Biochemist: The target is a bacterial stress-response A/B barrel domain-containing protein.

Target sequence: MNLYHCMIELKSDAKALAFAAAVEQWIAPFQAAGHIMSWRLMRRKLRLGSQGHADFLLEIEVQDMAMLEAAFHAAGQADDAHARQYQIMHGMIATIETGLYRDFPDPERRERIALI

Starting minibinder sequence: MDEQKVKEVMAEYIDPSDPEYAFAFKMFKKHRREAEDGGLTAREAAILILVDVNVFGPFEGEKEEFLRNQ

Modelled complex:
């Protein structure tokens, strides 16, 4: 399992609920087509905390890198309506930092750890 | 990591004559060590960079400056 993890700050004039709706509109076709396994959007509960945290977390789960590639390919073939949904969402973002995470330990290694 | 394989994969998605291809390859070179430490294949690294550059855009400021100077 792989997680594409996004830390997002919105533009000063962007509305949080409008952003959530825009994200859902853009992502839903990918999930319906089986190009992602799941996604979630979270909002920072308090701004108290260490540096390096953002107002929003968007997390997109894919099974493997082949699925991530299929999602990327599909994004490049978007029709005009879907491309407009992307631009609405992306246009609200001031800054974004991204990372890719995998399970750790891997499922096979978890079984070995449990036997010890 | 085989740079030639990275170039070939990126060429499946971006015309090599497009300045955006050169930018994507620059971002790969900048982050190559991290991709190797993470155990990515050349294809996996190329795709991750393309997703970062073309979908979410964590490097948008660098991309705009690079393209302006082409």
């Amino acid at each position: 399992m792989n997680l594409y993890h996004c830390m997002i700050e919105l533009k000063s004039d962007a509305k949080a609920l409008a952003f959530a709706a825009a994200v859902e509109q853009w992502i839903a076709p990918f999930q319906a087509a089986g190009h992602i396994m799941s996604w979630r959007l979270m909002r920072r509960k308090l701004r108290l905390g260490s540096q390096g945290h953002a107002d929003f977390l968007l997390e997109i789960e894919v099974q493997d890198m082949a699925m991530l590639e299929a999602a990327f390919h599909a994004a490049g073939q978007a029709d005009d309506a879907h491309a407009r949904q992307y631009q609405i969402m992306h246009g609200m973002i001031a800054t974004i930092e991204t990372g890719l995470y995998r399970d750790f330990p891997d499922p096979e290694r978890r079984e070995r750890i449990a036997l010890i | 990591m085989d740079e030639q394989k990275v170039k070939e994969v990126m060429a499946e998605y971006i015309d090599p004559s497009d300045p955006e291809y050169a930018f994507a390859f620059k971002m790969f070179k900048k982050h190559r060590r991290e991709a190797e430490d993470g155990g990515l294949t050349a294809r996996e690294a190329a795709i991750l960079i393309l997703v970062d550059v073309n979908v979410f855009g964590p490097f948008e400021g660098e991309k705009e400056e690079f393209l302006r100077n082409q």

All structures and binding effects discussed here are computed, not measured.

What do the binder swaps L50F/D52Y, both in helix 3, do?

Structural biologist: The variant ranks far lower than the starting design, which remains the incumbent, our best so far. L50 lies against target F72, and D52 hydrogen-bonds to target Y4 and T98. Bulky rings may crowd these spots, but the variant has no reliably predicted binding position to confirm that.

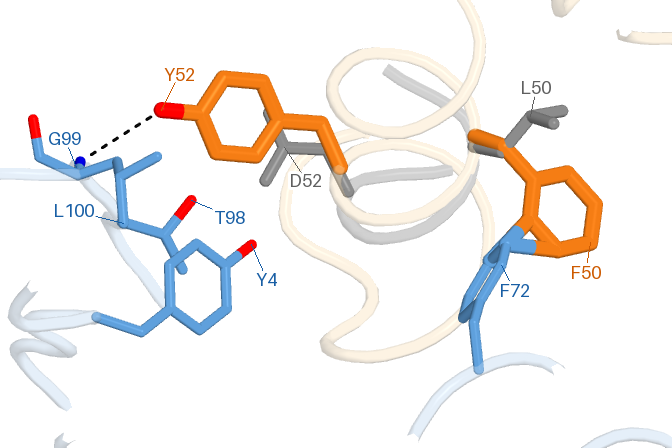
L50F/D52Y near target Y4, F72 and T98, with old side chains gray, new ones orange and target residues blue. Throughout, dashed lines are the polar contacts of just the one model drawn; the text follows the consensus of the predictions, so the two can differ.

Biochemist: And I47G/V51M, in the same helix?

Structural biologist: The predicted effect is strongly negative, and the binder's placement becomes uncertain. I47 rests on target E69, while V51 nestles among target Y4, L68 and F72. Glycine removes a side chain and may loosen the helix; methionine may be too long for valine's space.

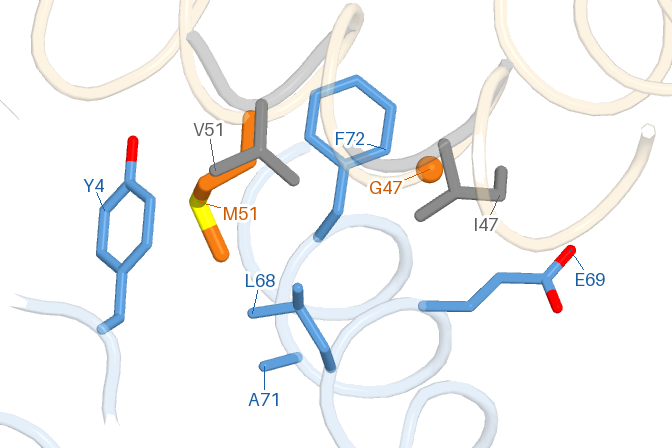
I47G/V51M beside target Y4, L68, E69 and F72.

Biochemist: What about L48E/F56Y, also in helix 3?

Structural biologist: It ranks much lower, with no dependable model of the complex. In the incumbent, L48 touches target Y4 and L100, and F56 sits among target Y4, C6, W26, I60 and I96. Burying either a charge or a hydroxyl in such greasy surroundings is probably costly.

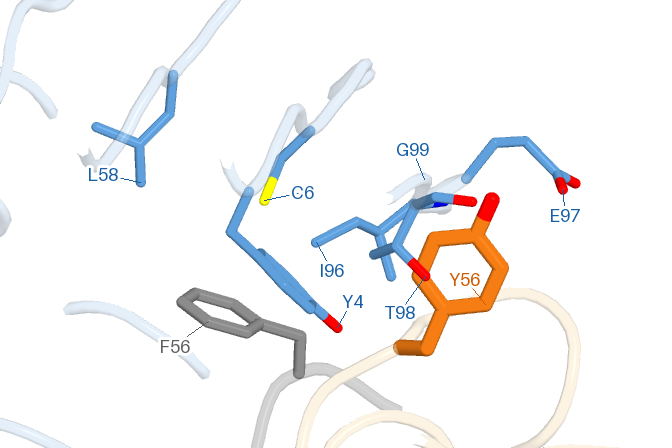
F56Y laid onto the earlier design's pose, near target Y4, C6 and I96.

Biochemist: How does I47V/V51R fare?

Structural biologist: Far lower than the incumbent. Valine shortens the side chain facing target E69, and arginine brings a long, charged group to the position meeting target Y4, L68 and F72. I suspect arginine, but the swaps come together and the new contacts are uncertain.

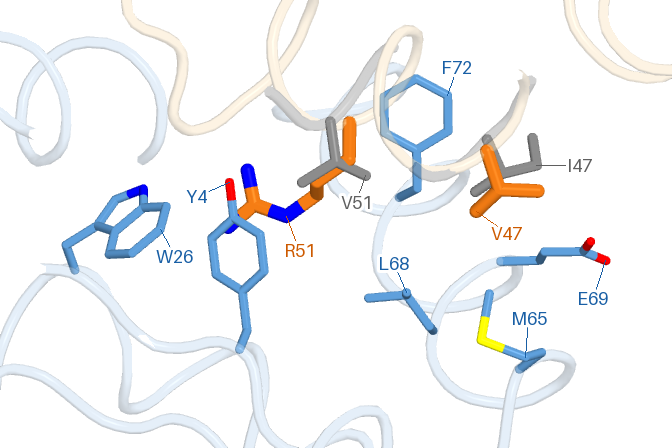
I47V/V51R with target Y4, L68, E69 and F72.

Biochemist: Suppose helix 1 changes too, with Y13K/D52S?

Structural biologist: The predicted effect is sharply negative, leaving no clear docking arrangement. Y13 hydrogen-bonds to target E69 and leans on target F72 and H73. Lysine could complement that glutamate but lacks the ring, and serine may be too short to reach D52's target partners, Y4 and T98.

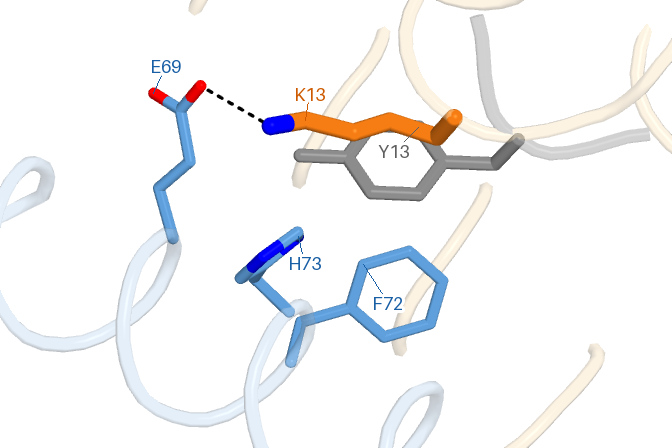
Y13K near target E69, F72 and H73.

Biochemist: What happens with N54F/V55M, late in helix 3?

Structural biologist: This ranks higher and becomes the incumbent. F54 meets target F72 as asparagine does, now with an aromatic face. M55 keeps valine's contacts with target W26 and F72 and its backbone hydrogen bond to target Y86, and extends to target F30 and A75. Binder E60 also gains contact with target H90. Fuller hydrophobic packing plausibly helps, though neither swap can take sole credit.

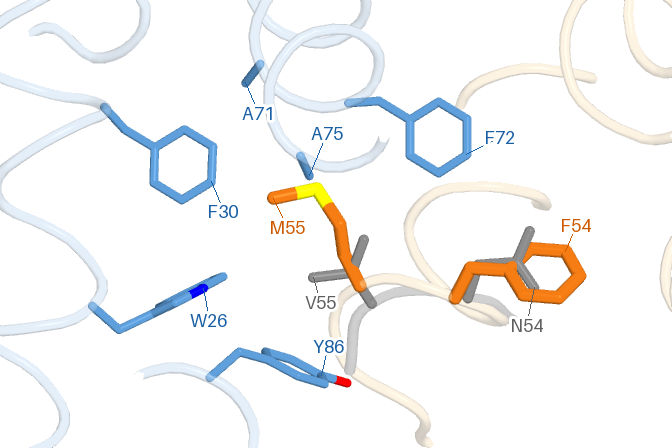
N54F/V55M among target W26, F30, F72, A75 and Y86.

Biochemist: And E44K/F56D, toward opposite ends of that helix?

Structural biologist: It ranks far lower and cannot be placed with confidence. E44 lies against target M65, and lysine reverses its charge. Aspartate replaces the ring that fits among target Y4, C6, W26, I60 and I96, probably leaving a gap and a poorly accommodated charge.

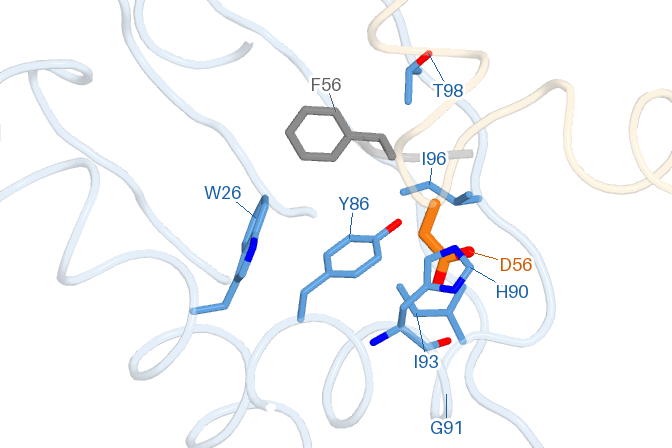
F56D laid onto the earlier design's pose, near target W26, H90 and I96.

Biochemist: What do the loop swaps T41N/P58V do?

Structural biologist: Their predicted effect is positive, so both carry forward. Position 41 has no consistent target contact before or after. P58 touches target I96 and T98, whereas V58 keeps only T98, and binder M55 gains target A71. These contacts do not clearly explain the improvement.

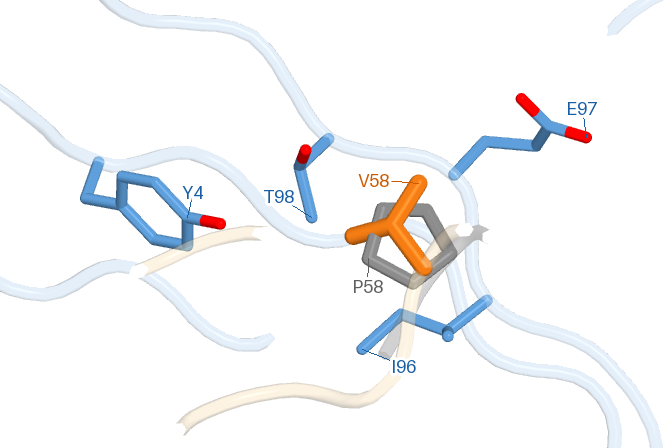
P58V beside target I96 and T98.

Biochemist: From there, how about Y13L/V58Y?

Structural biologist: That ranks much lower, without a trustworthy bound structure. Leucine lacks both the hydroxyl that bonds to target E69 and the ring that meets target F72 and H73. Tyrosine may also be too large for V58's place against target T98.

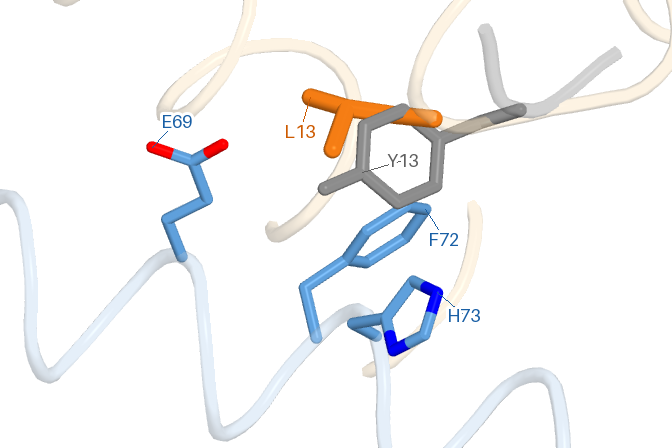
Y13L with target E69, F72 and H73.

Biochemist: And E44W/I47R, early in helix 3?

Structural biologist: The predicted effect is strongly negative. E44 and I47 rest on target M65 and E69, respectively. Arginine near a glutamate sounds attractive, but no reliable complex emerges, perhaps because the larger side chains keep the helix from seating.

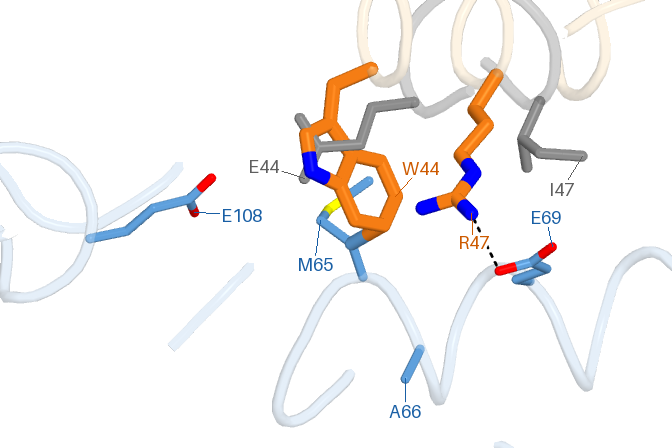
E44W/I47R near target M65 and E69.

Biochemist: What of V51I/G57D, in helix 3 and the following loop?

Structural biologist: It ranks lower. I51 retains valine's target neighbors, Y4, L68 and F72, and D57 hydrogen-bonds to target H90, which glycine only grazes. However, binder F54 loses target F72, and binder M55 loses target F30 and A71. The lost packing may outweigh the new bond.

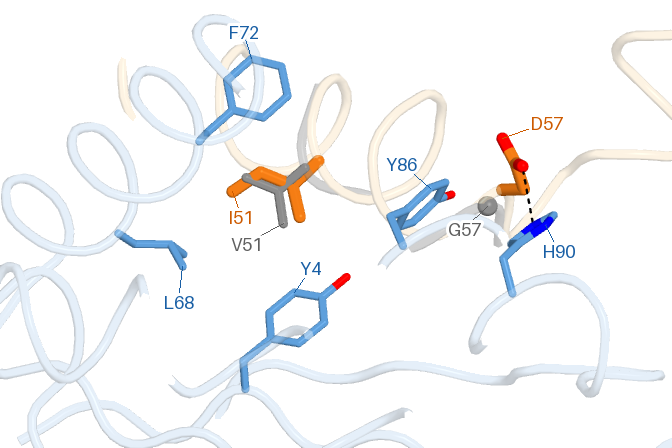
V51I/G57D with target Y4, L68, F72 and H90.

Biochemist: How does F54N/V58I compare?

Structural biologist: It ranks far lower. The restored N54 still touches target F72, and I58 reaches target I96 as well as T98. Meanwhile, binder M55 loses target A75, and binder E60 loses target H90. An aromatic ring at 54 may matter, but it is not changed alone, and these modest shifts hardly explain so large a drop.

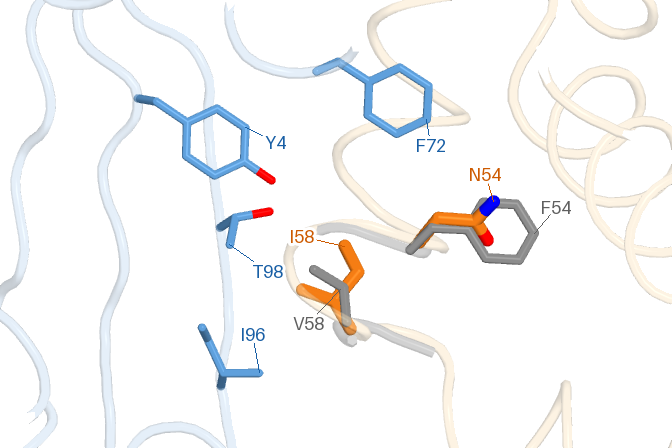
F54N/V58I beside target F72, I96 and T98.

Biochemist: And V51I/M55V?

Structural biologist: The predicted effect is negative. I51 keeps the same neighbors, while V55 holds target W26 and F72 but gives up F30, A71 and A75. Binder F54, F56 and E60 also lose target F72, I60 and H90, respectively. Methionine's reach seems useful, although isoleucine may share the blame.

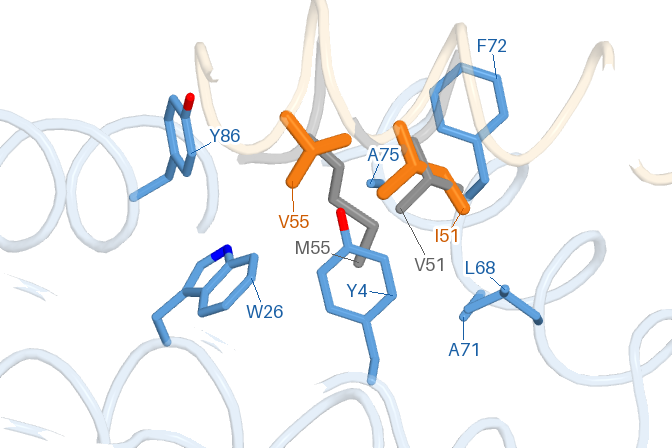
V51I/M55V among target Y4, W26, A71, F72 and A75.

Biochemist: What comes of L50W/V51F?

Structural biologist: A far lower ranking, with the binding geometry unresolved. L50 and V51 both touch target F72, and V51 also meets target Y4 and L68. The replacements remain hydrophobic, so their size or shape is the likelier problem.

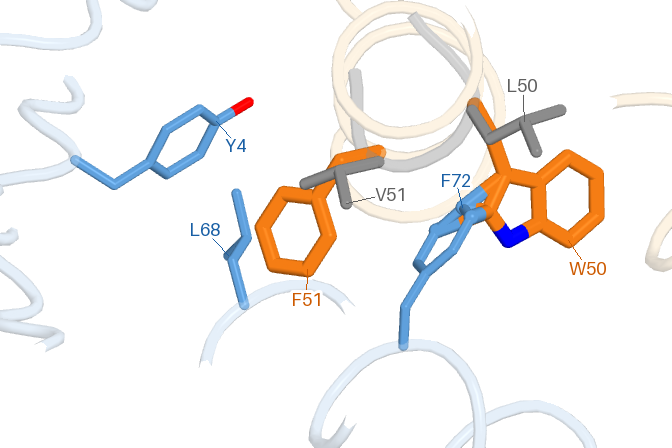
L50W/V51F near target Y4, L68 and F72.

Biochemist: How about R43Y/I47R, early in helix 3?

Structural biologist: The predicted effect is heavily negative. Tyrosine removes R43's salt bridge to target E69, and arginine replaces the isoleucine lying against that same residue. Moving the positive charge one turn along apparently does not compensate, though there is no dependable structure to inspect.

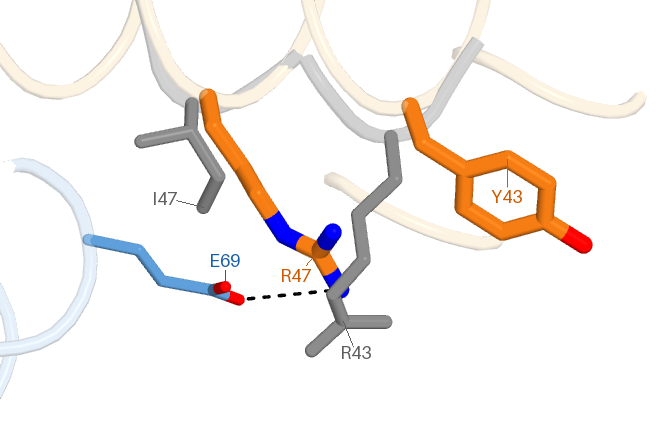
R43Y/I47R beside target E69.

Biochemist: And V51I/V58T?

Structural biologist: This ranks much lower. I51 keeps its neighbors, and T58 trades valine's packing against target T98 for a hydrogen bond. Binder M55 loses target A71 and A75, and binder F54 loses target F72. That F54 contact disappears in every variant containing V51I, suggesting that even a little extra bulk shifts the helix.

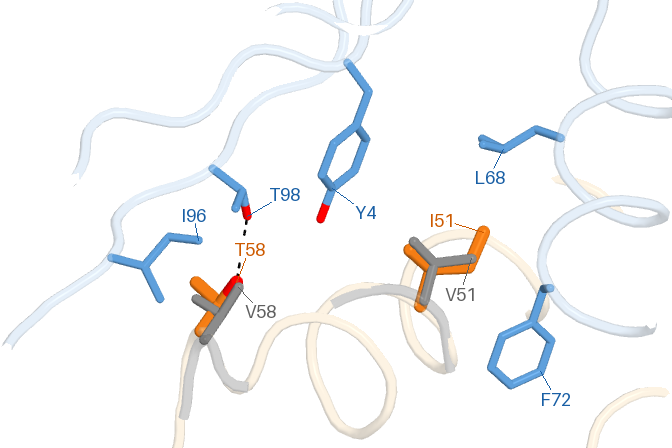
V51I/V58T with target Y4, L68, F72 and T98.

Biochemist: What does L48V/G57Q do?

Structural biologist: It ranks higher and takes over as incumbent. L48 sits against target Y4 and L100, which the smaller V48 merely brushes. Where glycine makes only faint contact, Q57 hydrogen-bonds to target Y86 and H90. Binder I47 gains target L68, binder F56 exchanges target W26 for T98, and binder M55 loses target A71 and A75. The new bonds may drive the gain, or valine may let the helix settle differently.

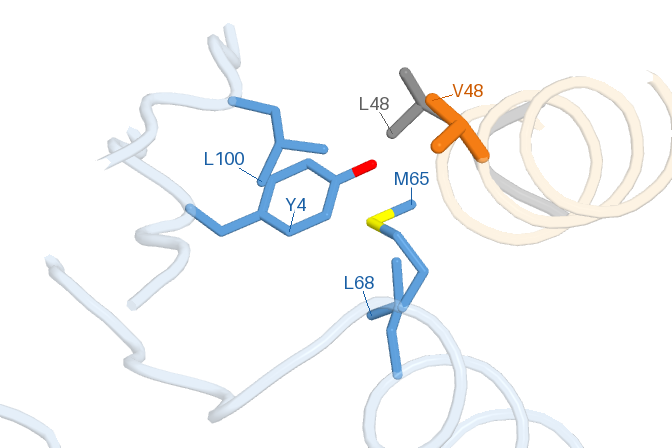
L48V near target Y4, M65, L68 and L100.

Biochemist: And E12R/I47Y, in helices 1 and 3?

Structural biologist: The predicted effect is strongly negative, with no convincing placement. E12 sits near the similarly charged target E69, so arginine could relieve repulsion. Tyrosine, however, may not fit where I47 meets target L68 and E69. The value of E12R alone stays unknown.

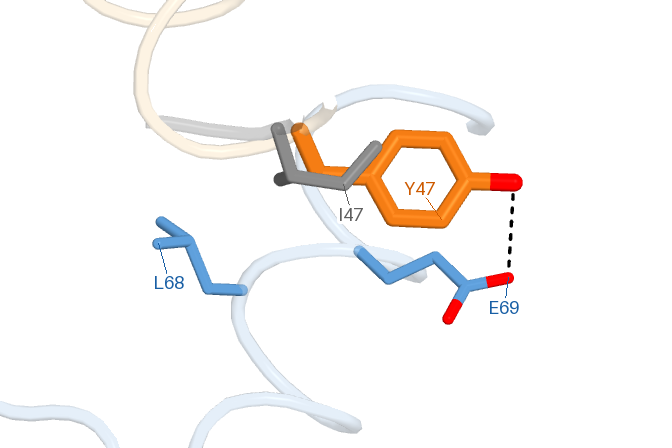
I47Y beside target L68 and E69.

Biochemist: Which design is best overall?

Structural biologist: The incumbent carrying T41N/L48V/N54F/V55M/G57Q/P58V. It ranks far higher than the start, and its interface is predicted with confidence.

Final sequence: MDEQKVKEVMAEYIDPSDPEYAFAFKMFKKHRREAEDGGLNAREAAIVILVDVFMFQVFEGEKEEFLRNQ

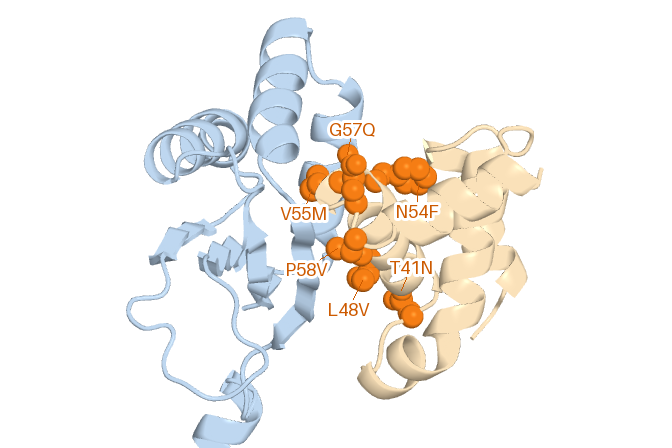
The final complex, with the target pale blue, the binder pale orange and side chains that differ from the start as orange spheres.

Biochemist: So what does this target want from a binder?

Structural biologist: The predictions favor a closely fitted hydrophobic face on helix 3, although paired swaps leave individual preferences tentative. That means aliphatic I47 against target L68 and E69, L50 against target F72, and a small V51 among target Y4, L68 and F72. Larger side chains suit the helix's end: aromatic F54 on target F72, flexible M55 reaching target W26 and F30, and F56 among target Y4, C6, I60 and I96. In the loop, compact, nonpolar V58 covers target T98.

Around that core, they favor specific polar partners: binder Y13 and R43 for target E69, binder D52 for target Y4, and binder Q57 for target Y86 and H90.

They disfavor variants that enlarge binder positions 50 or 51, replace I47, remove the ring at 13, or put acidic groups at 48 or 56. An added hydrogen bond is no guarantee of better predicted binding, so check that the neighboring packing, especially against target F72, survives.